# Nanobody mutations against a Bacillus phage integrase N-terminal SAM-like domain-containing protein

Target sequence: MNFKTWLKNEGKREQTIQVYVRSVRQFMEWLQISHERNWNPDEISAKVIHEWIHHMQTIEKVAKPTINKRIASLKVYWSYLIEQCISQPKNGSFQS

Starting nanobody, numbered sequentially along the chain: QVQLVESGGGLVQPGGSLRLSCAASRSVSTLPYVGWYRQAPGKERESVASHTLFRSPKYADSVKGRFTISRDNAKNTVYLQMNSLKPEDTAVYYCTTVILSLNRRSWGQGTQVTVSS

A model of the two together, with the target as the first chain:
């Protein structure tokens, strides 16, 4: 299930869905340019998030409410990735 | 792969406390998700507590207010503090995490908690 469909199933309105999807894309684009590495969800840390906040504040001059919304969007995306991982049958707890 | 080893289980009287530990083979500060599940005899494994990085912990209703999940980066360990234990808390407790890039979940082998007078 892709992220946009998952957000609809979570009851999010279309306008909110567009903000989440755009914010995640902006983070991935920044990460690739600024850190010269492929997207790896296991390597995202508080340090990386703080670096992105700093970049948005000082280079892009993004207003704080918009920064907060972008960060909230990342937290939601992280929950989506975890849920997709946990819900797959091959990742079930019942291999014993 | 992430290896998980639980410890700290045992026999305790009702109203007592235990702290379970889960030692991880990777830094717990970077694990995107850690969780505690339990399985009582004849029952399905159920979620007890979980913590997603950058979010508040979540708890099953049956343990809310009594159990606390935490991470100790210095000891590279995930804890489950269990207070006001009841006989219904008797189960094998399992620690779990995920590896998002591999789309895999890891489980420990479990530690027994028995609450009996």
């Amino acid at each position: 299930m892709n992220f946009k469909t998952w957000l609809k199933n979570e009851g999010k309105r279309e306008q909110t869905i567009q903000v989440y999807v755009r914010s995640v894309r902006q983070f991935m684009e920044w990460l690739q340019i600024s850190h010269e590495r492929n997207w790896n969800p296991d390597e995202i840390s508080a340090k990386v998030i703080h670096e992105w906040i700093h970049h948005m504040q000082t280079i892009e001059k993004v207003a704080k409410p918009t920064i907060n919304k972008r960060i909230a969007s990342l937290k939601v995306y992280w929950s989506y990735l975890i849920e997709q991982c946990i819900s797959q049958p091959k990742n079930g707890s019942f291999q014993s | 792969q992430v290896q998980l080893v639980e410890s700290g289980g045992g026999l305790v009287q009702p109203g007592g406390s235990l702290r379970l530990s889960c030692a991880a083979s990777r830094s717990v500060s970077t694990l995107p998700y850690v969780g505690w599940y339990r399985q009582a005899p004849g029952k399905e494994r159920e979620s007890v507590a979980s913590h997603t990085l950058f979010r508040s912990p979540k708890y099953a209703d049956s343990v809310k207010g009594r159990f606390t999940i935490s991470r100790d980066n210095a000891k590279n360990t995930v804890y489950l503090q269990m207070n006001s234990l009841k006989p219904e808390d008797t189960a094998v407790y399992y620690c779990t995490t995920v590896i998002l890039s591999l789309n895999r979940r890891s489980w420990g082998q479990g530690t027994q908690v028995t609450v009996s007078s």

All structures and binding outcomes here come from a structure prediction model, with nothing measured.

## Round 1: Asn103Arg

Asn103, in the nanobody's CDR3, hydrogen-bonds to target Gln88. With arginine there, the design is level with the start by the score, so the start remains the current lead. Arg103 only grazes target Gln84, Cys85 and Gln88, while nanobody Phe54 gains a backbone hydrogen bond to target Lys75.

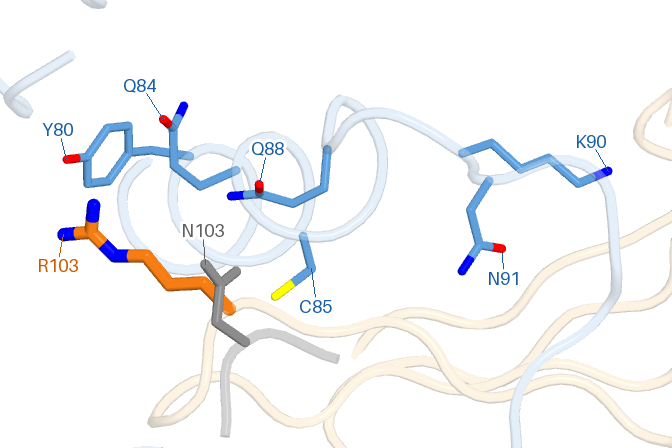
Asn103Arg near target Gln84, Cys85 and Gln88, with the old side chain gray, the new one orange and target residues blue. In every panel, a dashed line is a polar contact in that particular model; the description keeps to bonds found in a majority of the models.

## Round 2: Asn103Ser

Serine now replaces the same Gln88-bonding asparagine. The prediction is again a tie. Ser103 brushes target Cys85 and Gln88, and nanobody Arg45, Tyr94 and Trp107 pick up contacts with target Phe94. Since both long and short replacements are tolerated, the Gln88 bond looks dispensable.

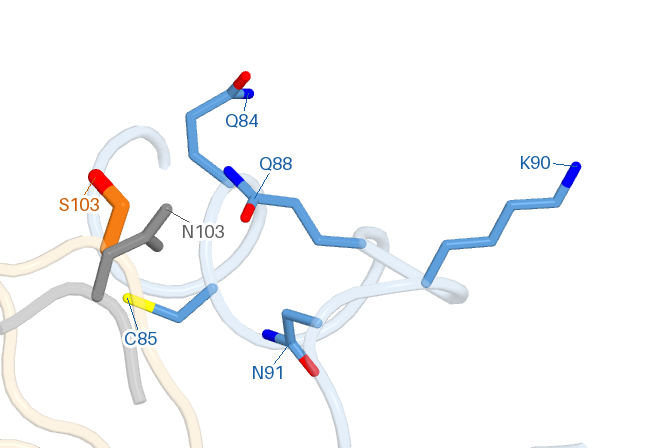
Asn103Ser beside target Cys85 and Gln88.

## Round 3: Arg55Glu/Leu100His/Arg105Asn

Arg55 in CDR2 lightly touches target Lys75, Val76 and Ser79. In CDR3, Leu100 packs against target Pro41, Trp78, Leu81 and Ile82, its backbone bonded to Asp42, and Arg105 rests on target Ile86.

The variant comes out far behind in the prediction, with no reliable binding pose. Polar histidine in a greasy patch is a plausible cause, but the three mutations cannot be separated.

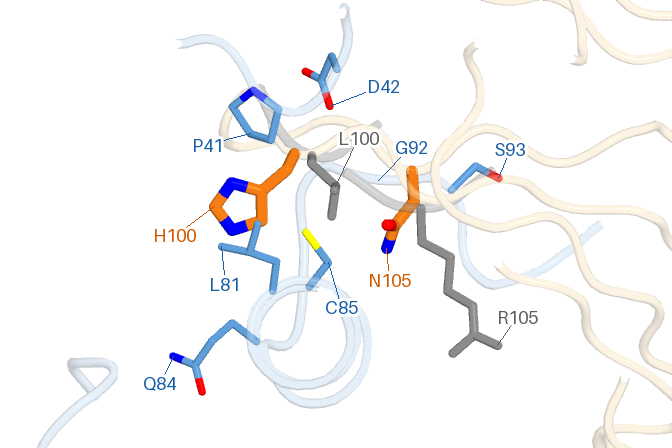
Leu100His and Arg105Asn, with target Pro41, Asp42, Leu81 and Cys85.

## Round 4: Val98Phe/Ser101Thr/Asn103Ser

All three sit in CDR3. Val98 contacts target Cys85, Ser101 bonds to target Asp42 through both backbone and side chain, and Asn103 bonds to target Gln88.

By the score this is far inferior, and the model cannot place it confidently. Asn103Ser was harmless alone, so suspicion falls on the added bulk at 98, the branching at 101, or the combination.

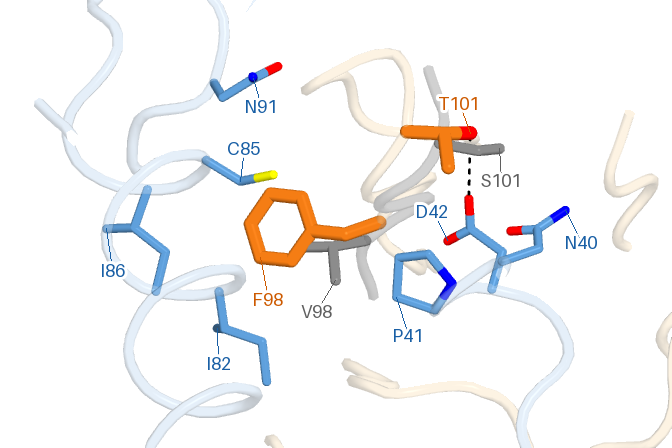
Ser101Thr and Val98Phe near target Asp42, Ile82 and Cys85.

## Round 5: Leu100Tyr

Only Leu100 changes, the residue lying against target Pro41, Trp78, Leu81 and Ile82. Tyrosine puts the design far behind in the prediction and leaves no dependable pose. The patch probably cannot accommodate a large, rigid ring with a polar tip.

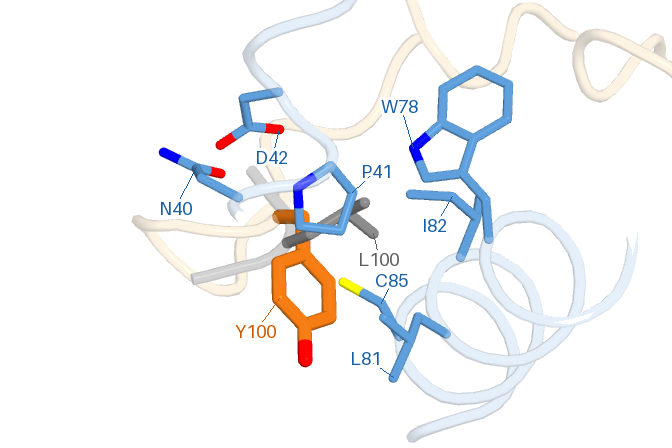
Leu100Tyr among target Pro41, Trp78, Leu81 and Ile82.

## Round 6: Leu100Ile

The leucine on that hydrophobic patch becomes its isomer. The score is essentially unchanged, and the start stays the current lead. Ile100 keeps target Pro41, Leu81 and the Asp42 backbone bond, trading Trp78 and Ile82 for Cys85. Aliphatic character at this size seems to matter more than exact shape.

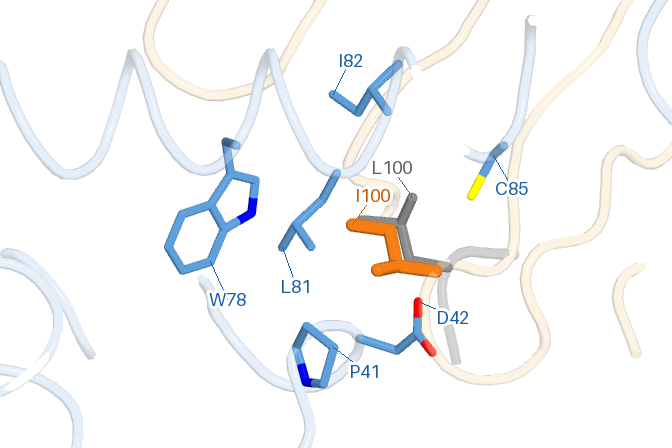
Leu100Ile with target Pro41, Trp78, Leu81, Ile82 and Cys85.

## Round 7: Thr52Pro

Thr52 in CDR2 leans on target Ile82. Proline comes out even in the prediction and is not kept. It scarcely reaches Ile82. Elsewhere, nanobody Pro32 loses target Trp78, and nanobody Arg26 gains a bond to the backbone of target Asp42. Threonine apparently contributes little here.

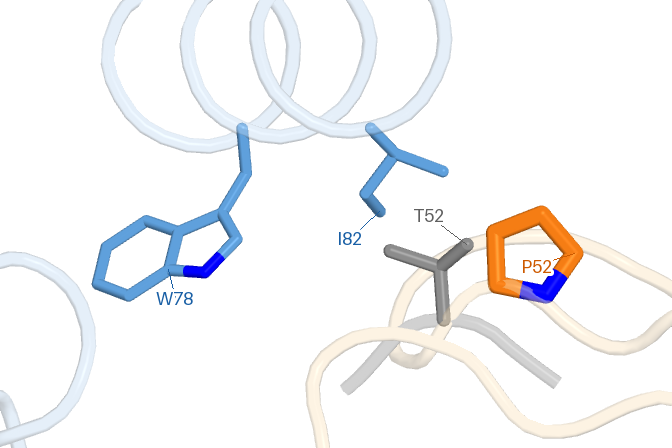
Thr52Pro next to target Trp78 and Ile82.

## Round 8: Thr52Glu

The same threonine, whose only partner is target Ile82, becomes glutamate. This design is superior by the score and becomes the current lead.

Glu52 still touches Ile82 and now packs against and hydrogen-bonds to target Ser79. The likely advantage is reach: its methylenes cover the hydrophobic neighbor while its carboxylate finds a hydroxyl. Nanobody Arg55 also settles on target Lys75, and nanobody Arg45 and Trp107 on target Phe94, although Pro32 loses target Trp78.

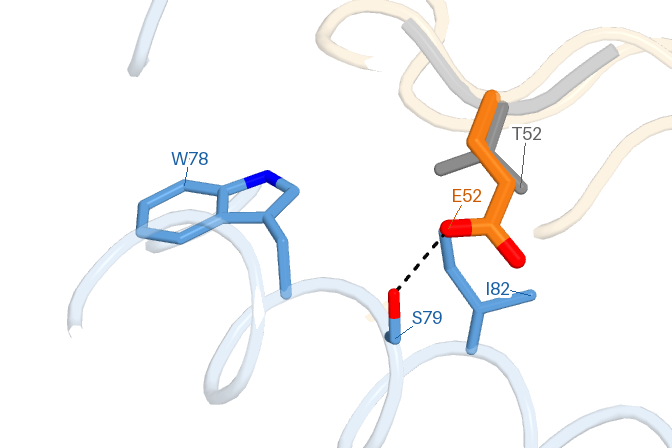
Thr52Glu with target Trp78, Ser79 and Ile82.

## Round 9: Leu53Phe/Phe54Met/Asn103Arg

In the current lead's CDR2, Leu53 just skims target Ile44 and Ser45, while Phe54 contacts target Ser45, Ala46, Ile49, Lys75 and Trp78. Asn103 touches target Cys85 and bonds to Cys85, Gln88 and Asn91.

The triple mutant comes out ahead in the prediction and takes over as the current lead. Phe53 now covers target Ser45, Ala46, Ile49 and Trp78, and Met54 fits against Ile49, Leu74, Lys75 and Trp78. Nanobody Arg55 gains a bond to the Lys75 backbone. Arg103 makes only glancing contacts, and the packing on target Phe94 and Asn91 disappears.

Two hydrophobic side chains now share a surface that one had covered, which may explain the gain. Asn103Arg was neutral earlier, pointing toward the CDR2 pair, but neither of those is tested alone.

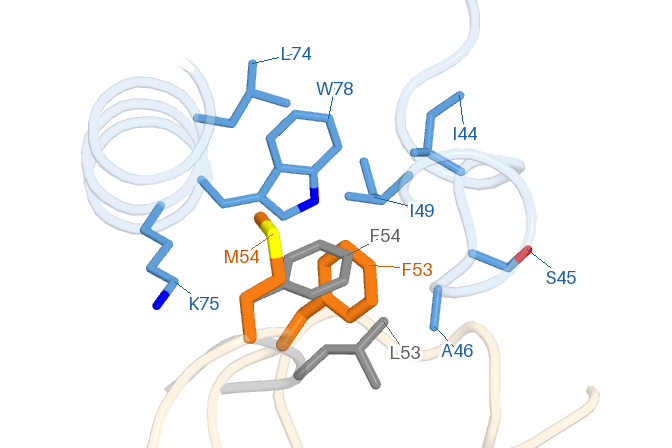
Phe54Met and Leu53Phe against target Ala46, Ile49, Leu74, Lys75 and Trp78.

## Round 10: Arg105Val

Arg105 lies against target Ile86. Valine makes no real difference to the score, so arginine stays. Val105 touches target Cys85, Ile86 and Asn91, with nanobody Arg103 bonding to target Asn91 and Trp107 regaining target Phe94. Extra contacts here bring no predicted benefit, and the charge at 105 seems unnecessary.

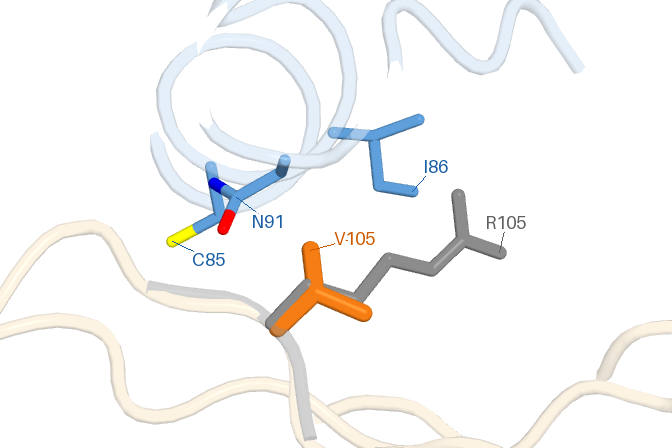
Arg105Val near target Cys85, Ile86 and Asn91.

## Round 11: Arg55Ser

Arg55 now packs along target Lys75 and hydrogen-bonds to its backbone and to Ser79. The serine variant finishes level in the prediction and is not adopted. Ser55 has no persistent target contact, so the contacts do not explain the tie. Perhaps exposed bonds from a flexible arginine are worth little.

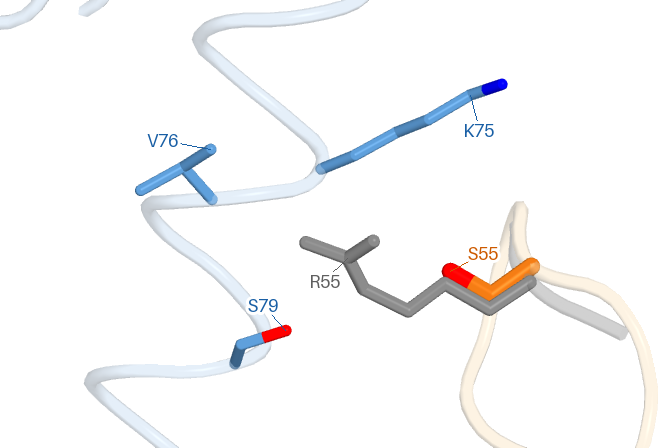
Arg55Ser beside target Lys75, Val76 and Ser79.

## Round 12: Glu52Ile

Glu52 bonds to target Ser79 and touches Ile82. Isoleucine is far inferior by the score. It retains Ile82 but cannot bond to Ser79, and nanobody Met54 loses target Leu74 and Trp78. Together with the threonine and proline results, this suggests that glutamate's polar reach matters, possibly by helping to seat CDR2.

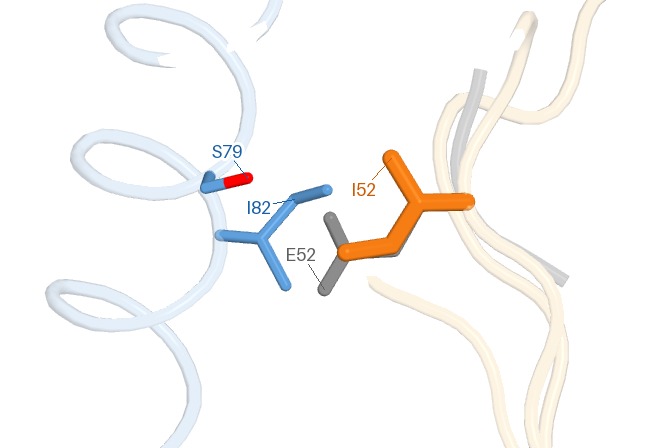
Glu52Ile with target Ser79 and Ile82.

## Round 13: Phe53Gln/Met54Tyr/Leu100Ile

Phe53 and Met54 cover the target surface around Ile49 and Trp78, and Leu100 sits on target Pro41, Leu81 and Ile82. Changing all three leaves the design behind in the prediction.

Gln53 hardly touches Trp78. Tyr54 contacts target Lys75 and Trp78 and bonds to the Ile44 backbone, but neither residue covers Ile49. Ile100 keeps Pro41 and Leu81 and swaps Ile82 for Trp78. Since Leu100Ile was tolerated earlier, lost hydrophobic packing in CDR2 is the likelier cause.

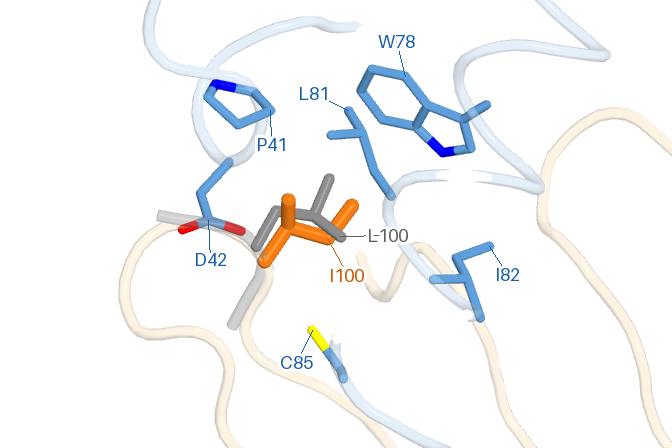
Leu100Ile with target Pro41, Trp78, Leu81 and Ile82.

## Round 14: Ser101Tyr

Ser101 holds target Asp42 through backbone and side-chain hydrogen bonds. Tyrosine scores about the same, and the current lead stands. The backbone bond survives, and both Tyr101 and Leu100 pack against Asp42. The serine hydroxyl thus looks replaceable, perhaps because packing compensates.

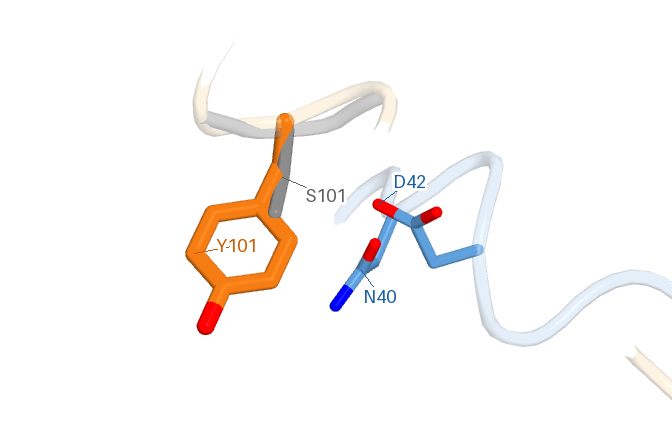
Ser101Tyr near target Asn40 and Asp42.

## Round 15: Thr30Leu/Tyr33Lys/Arg103Gln

In CDR1, Thr30 grazes target Asp42, and Tyr33 packs against target Ile82 and Ile86. Arg103 is loosely associated with target Gln84, Cys85 and Gln88.

This combination lands far behind in the prediction. Leu30 reaches target Glu43 and Ser45, Gln103 touches Cys85, and Lys33 keeps Ile82 but loses Ile86. Replacing a ring with a charge beside two isoleucines is the leading suspect, though it is not isolated.

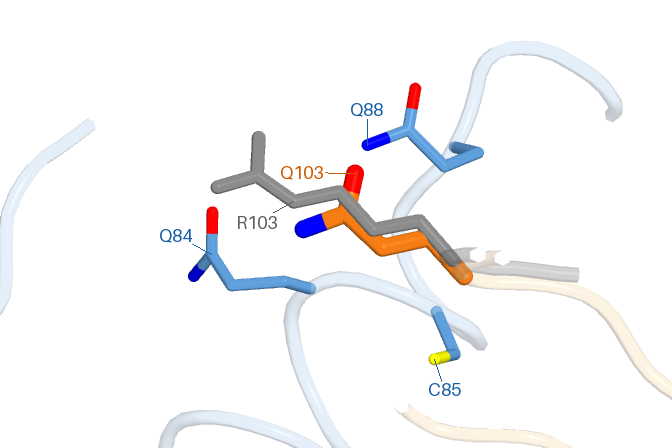
Arg103Gln beside target Gln84, Cys85 and Gln88.

## Round 16: Ile99Asp/Leu100Asp/Arg103Trp

Ile99 lightly contacts target Asp42 and Cys85, Leu100 occupies the patch around target Pro41, Leu81 and Ile82, and Arg103 skims target Gln84, Cys85 and Gln88.

The result is far inferior by the score, with no credible pose. Two carboxylates near target Asp42, one on a hydrophobic surface, would plausibly cause repulsion and costly desolvation. The tryptophan's share is unknown.

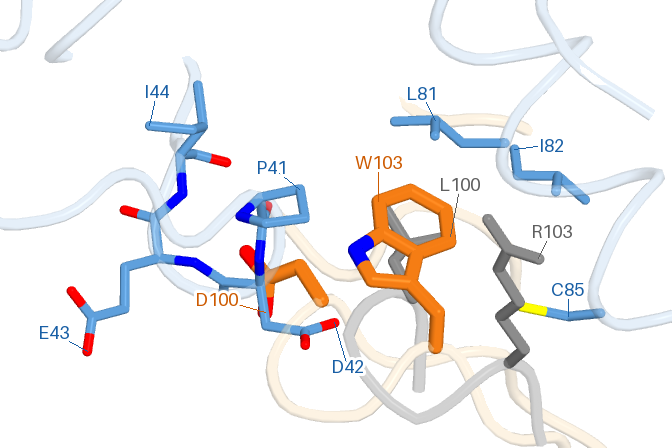
Arg103Trp and Leu100Asp laid onto the earlier design's pose, with target Pro41, Asp42, Leu81, Ile82 and Cys85.

## The final design and what the target wants

The best design is the one from round 9, carrying Thr52Glu/Leu53Phe/Phe54Met/Asn103Arg. It comes out far ahead of the start in the prediction, and its modelled interface is moderately confident.

Final sequence: QVQLVESGGGLVQPGGSLRLSCAASRSVSTLPYVGWYRQAPGKERESVASHEFMRSPKYADSVKGRFTISRDNAKNTVYLQMNSLKPEDTAVYYCTTVILSLRRRSWGQGTQVTVSS

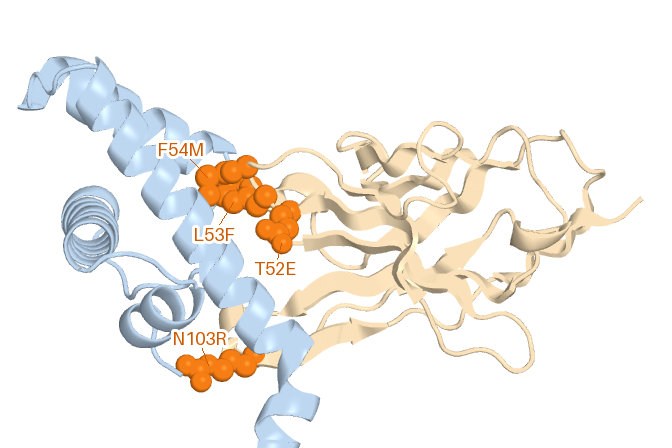
The final complex, with the target pale blue, the nanobody pale orange and the mutated side chains as orange spheres.

The predictions favor hydrophobic coverage of two neighboring target patches. At nanobody position 100, leucine or isoleucine suits the patch around target Pro41 and Leu81, with backbone bonds from 100 and 101 to target Asp42. In CDR2, phenylalanine at 53 and methionine at 54 together cover target Ile49, Leu74 and Trp78. Glutamate at 52, reaching target Ser79, is the best-supported single gain.

Keeping Tyr33 on target Ile82 and Ile86 and Val98 on target Cys85 looks prudent, though that evidence comes from combined mutations. Positions 55, 101, 103 and 105 each tolerate quite different side chains.

The predictions argue against tyrosine at 100 and isoleucine at 52. With less certainty, they also disfavor polar or charged residues at 33, 53, 99 and 100. Added contacts at the edge of the interface do not by themselves improve predicted binding.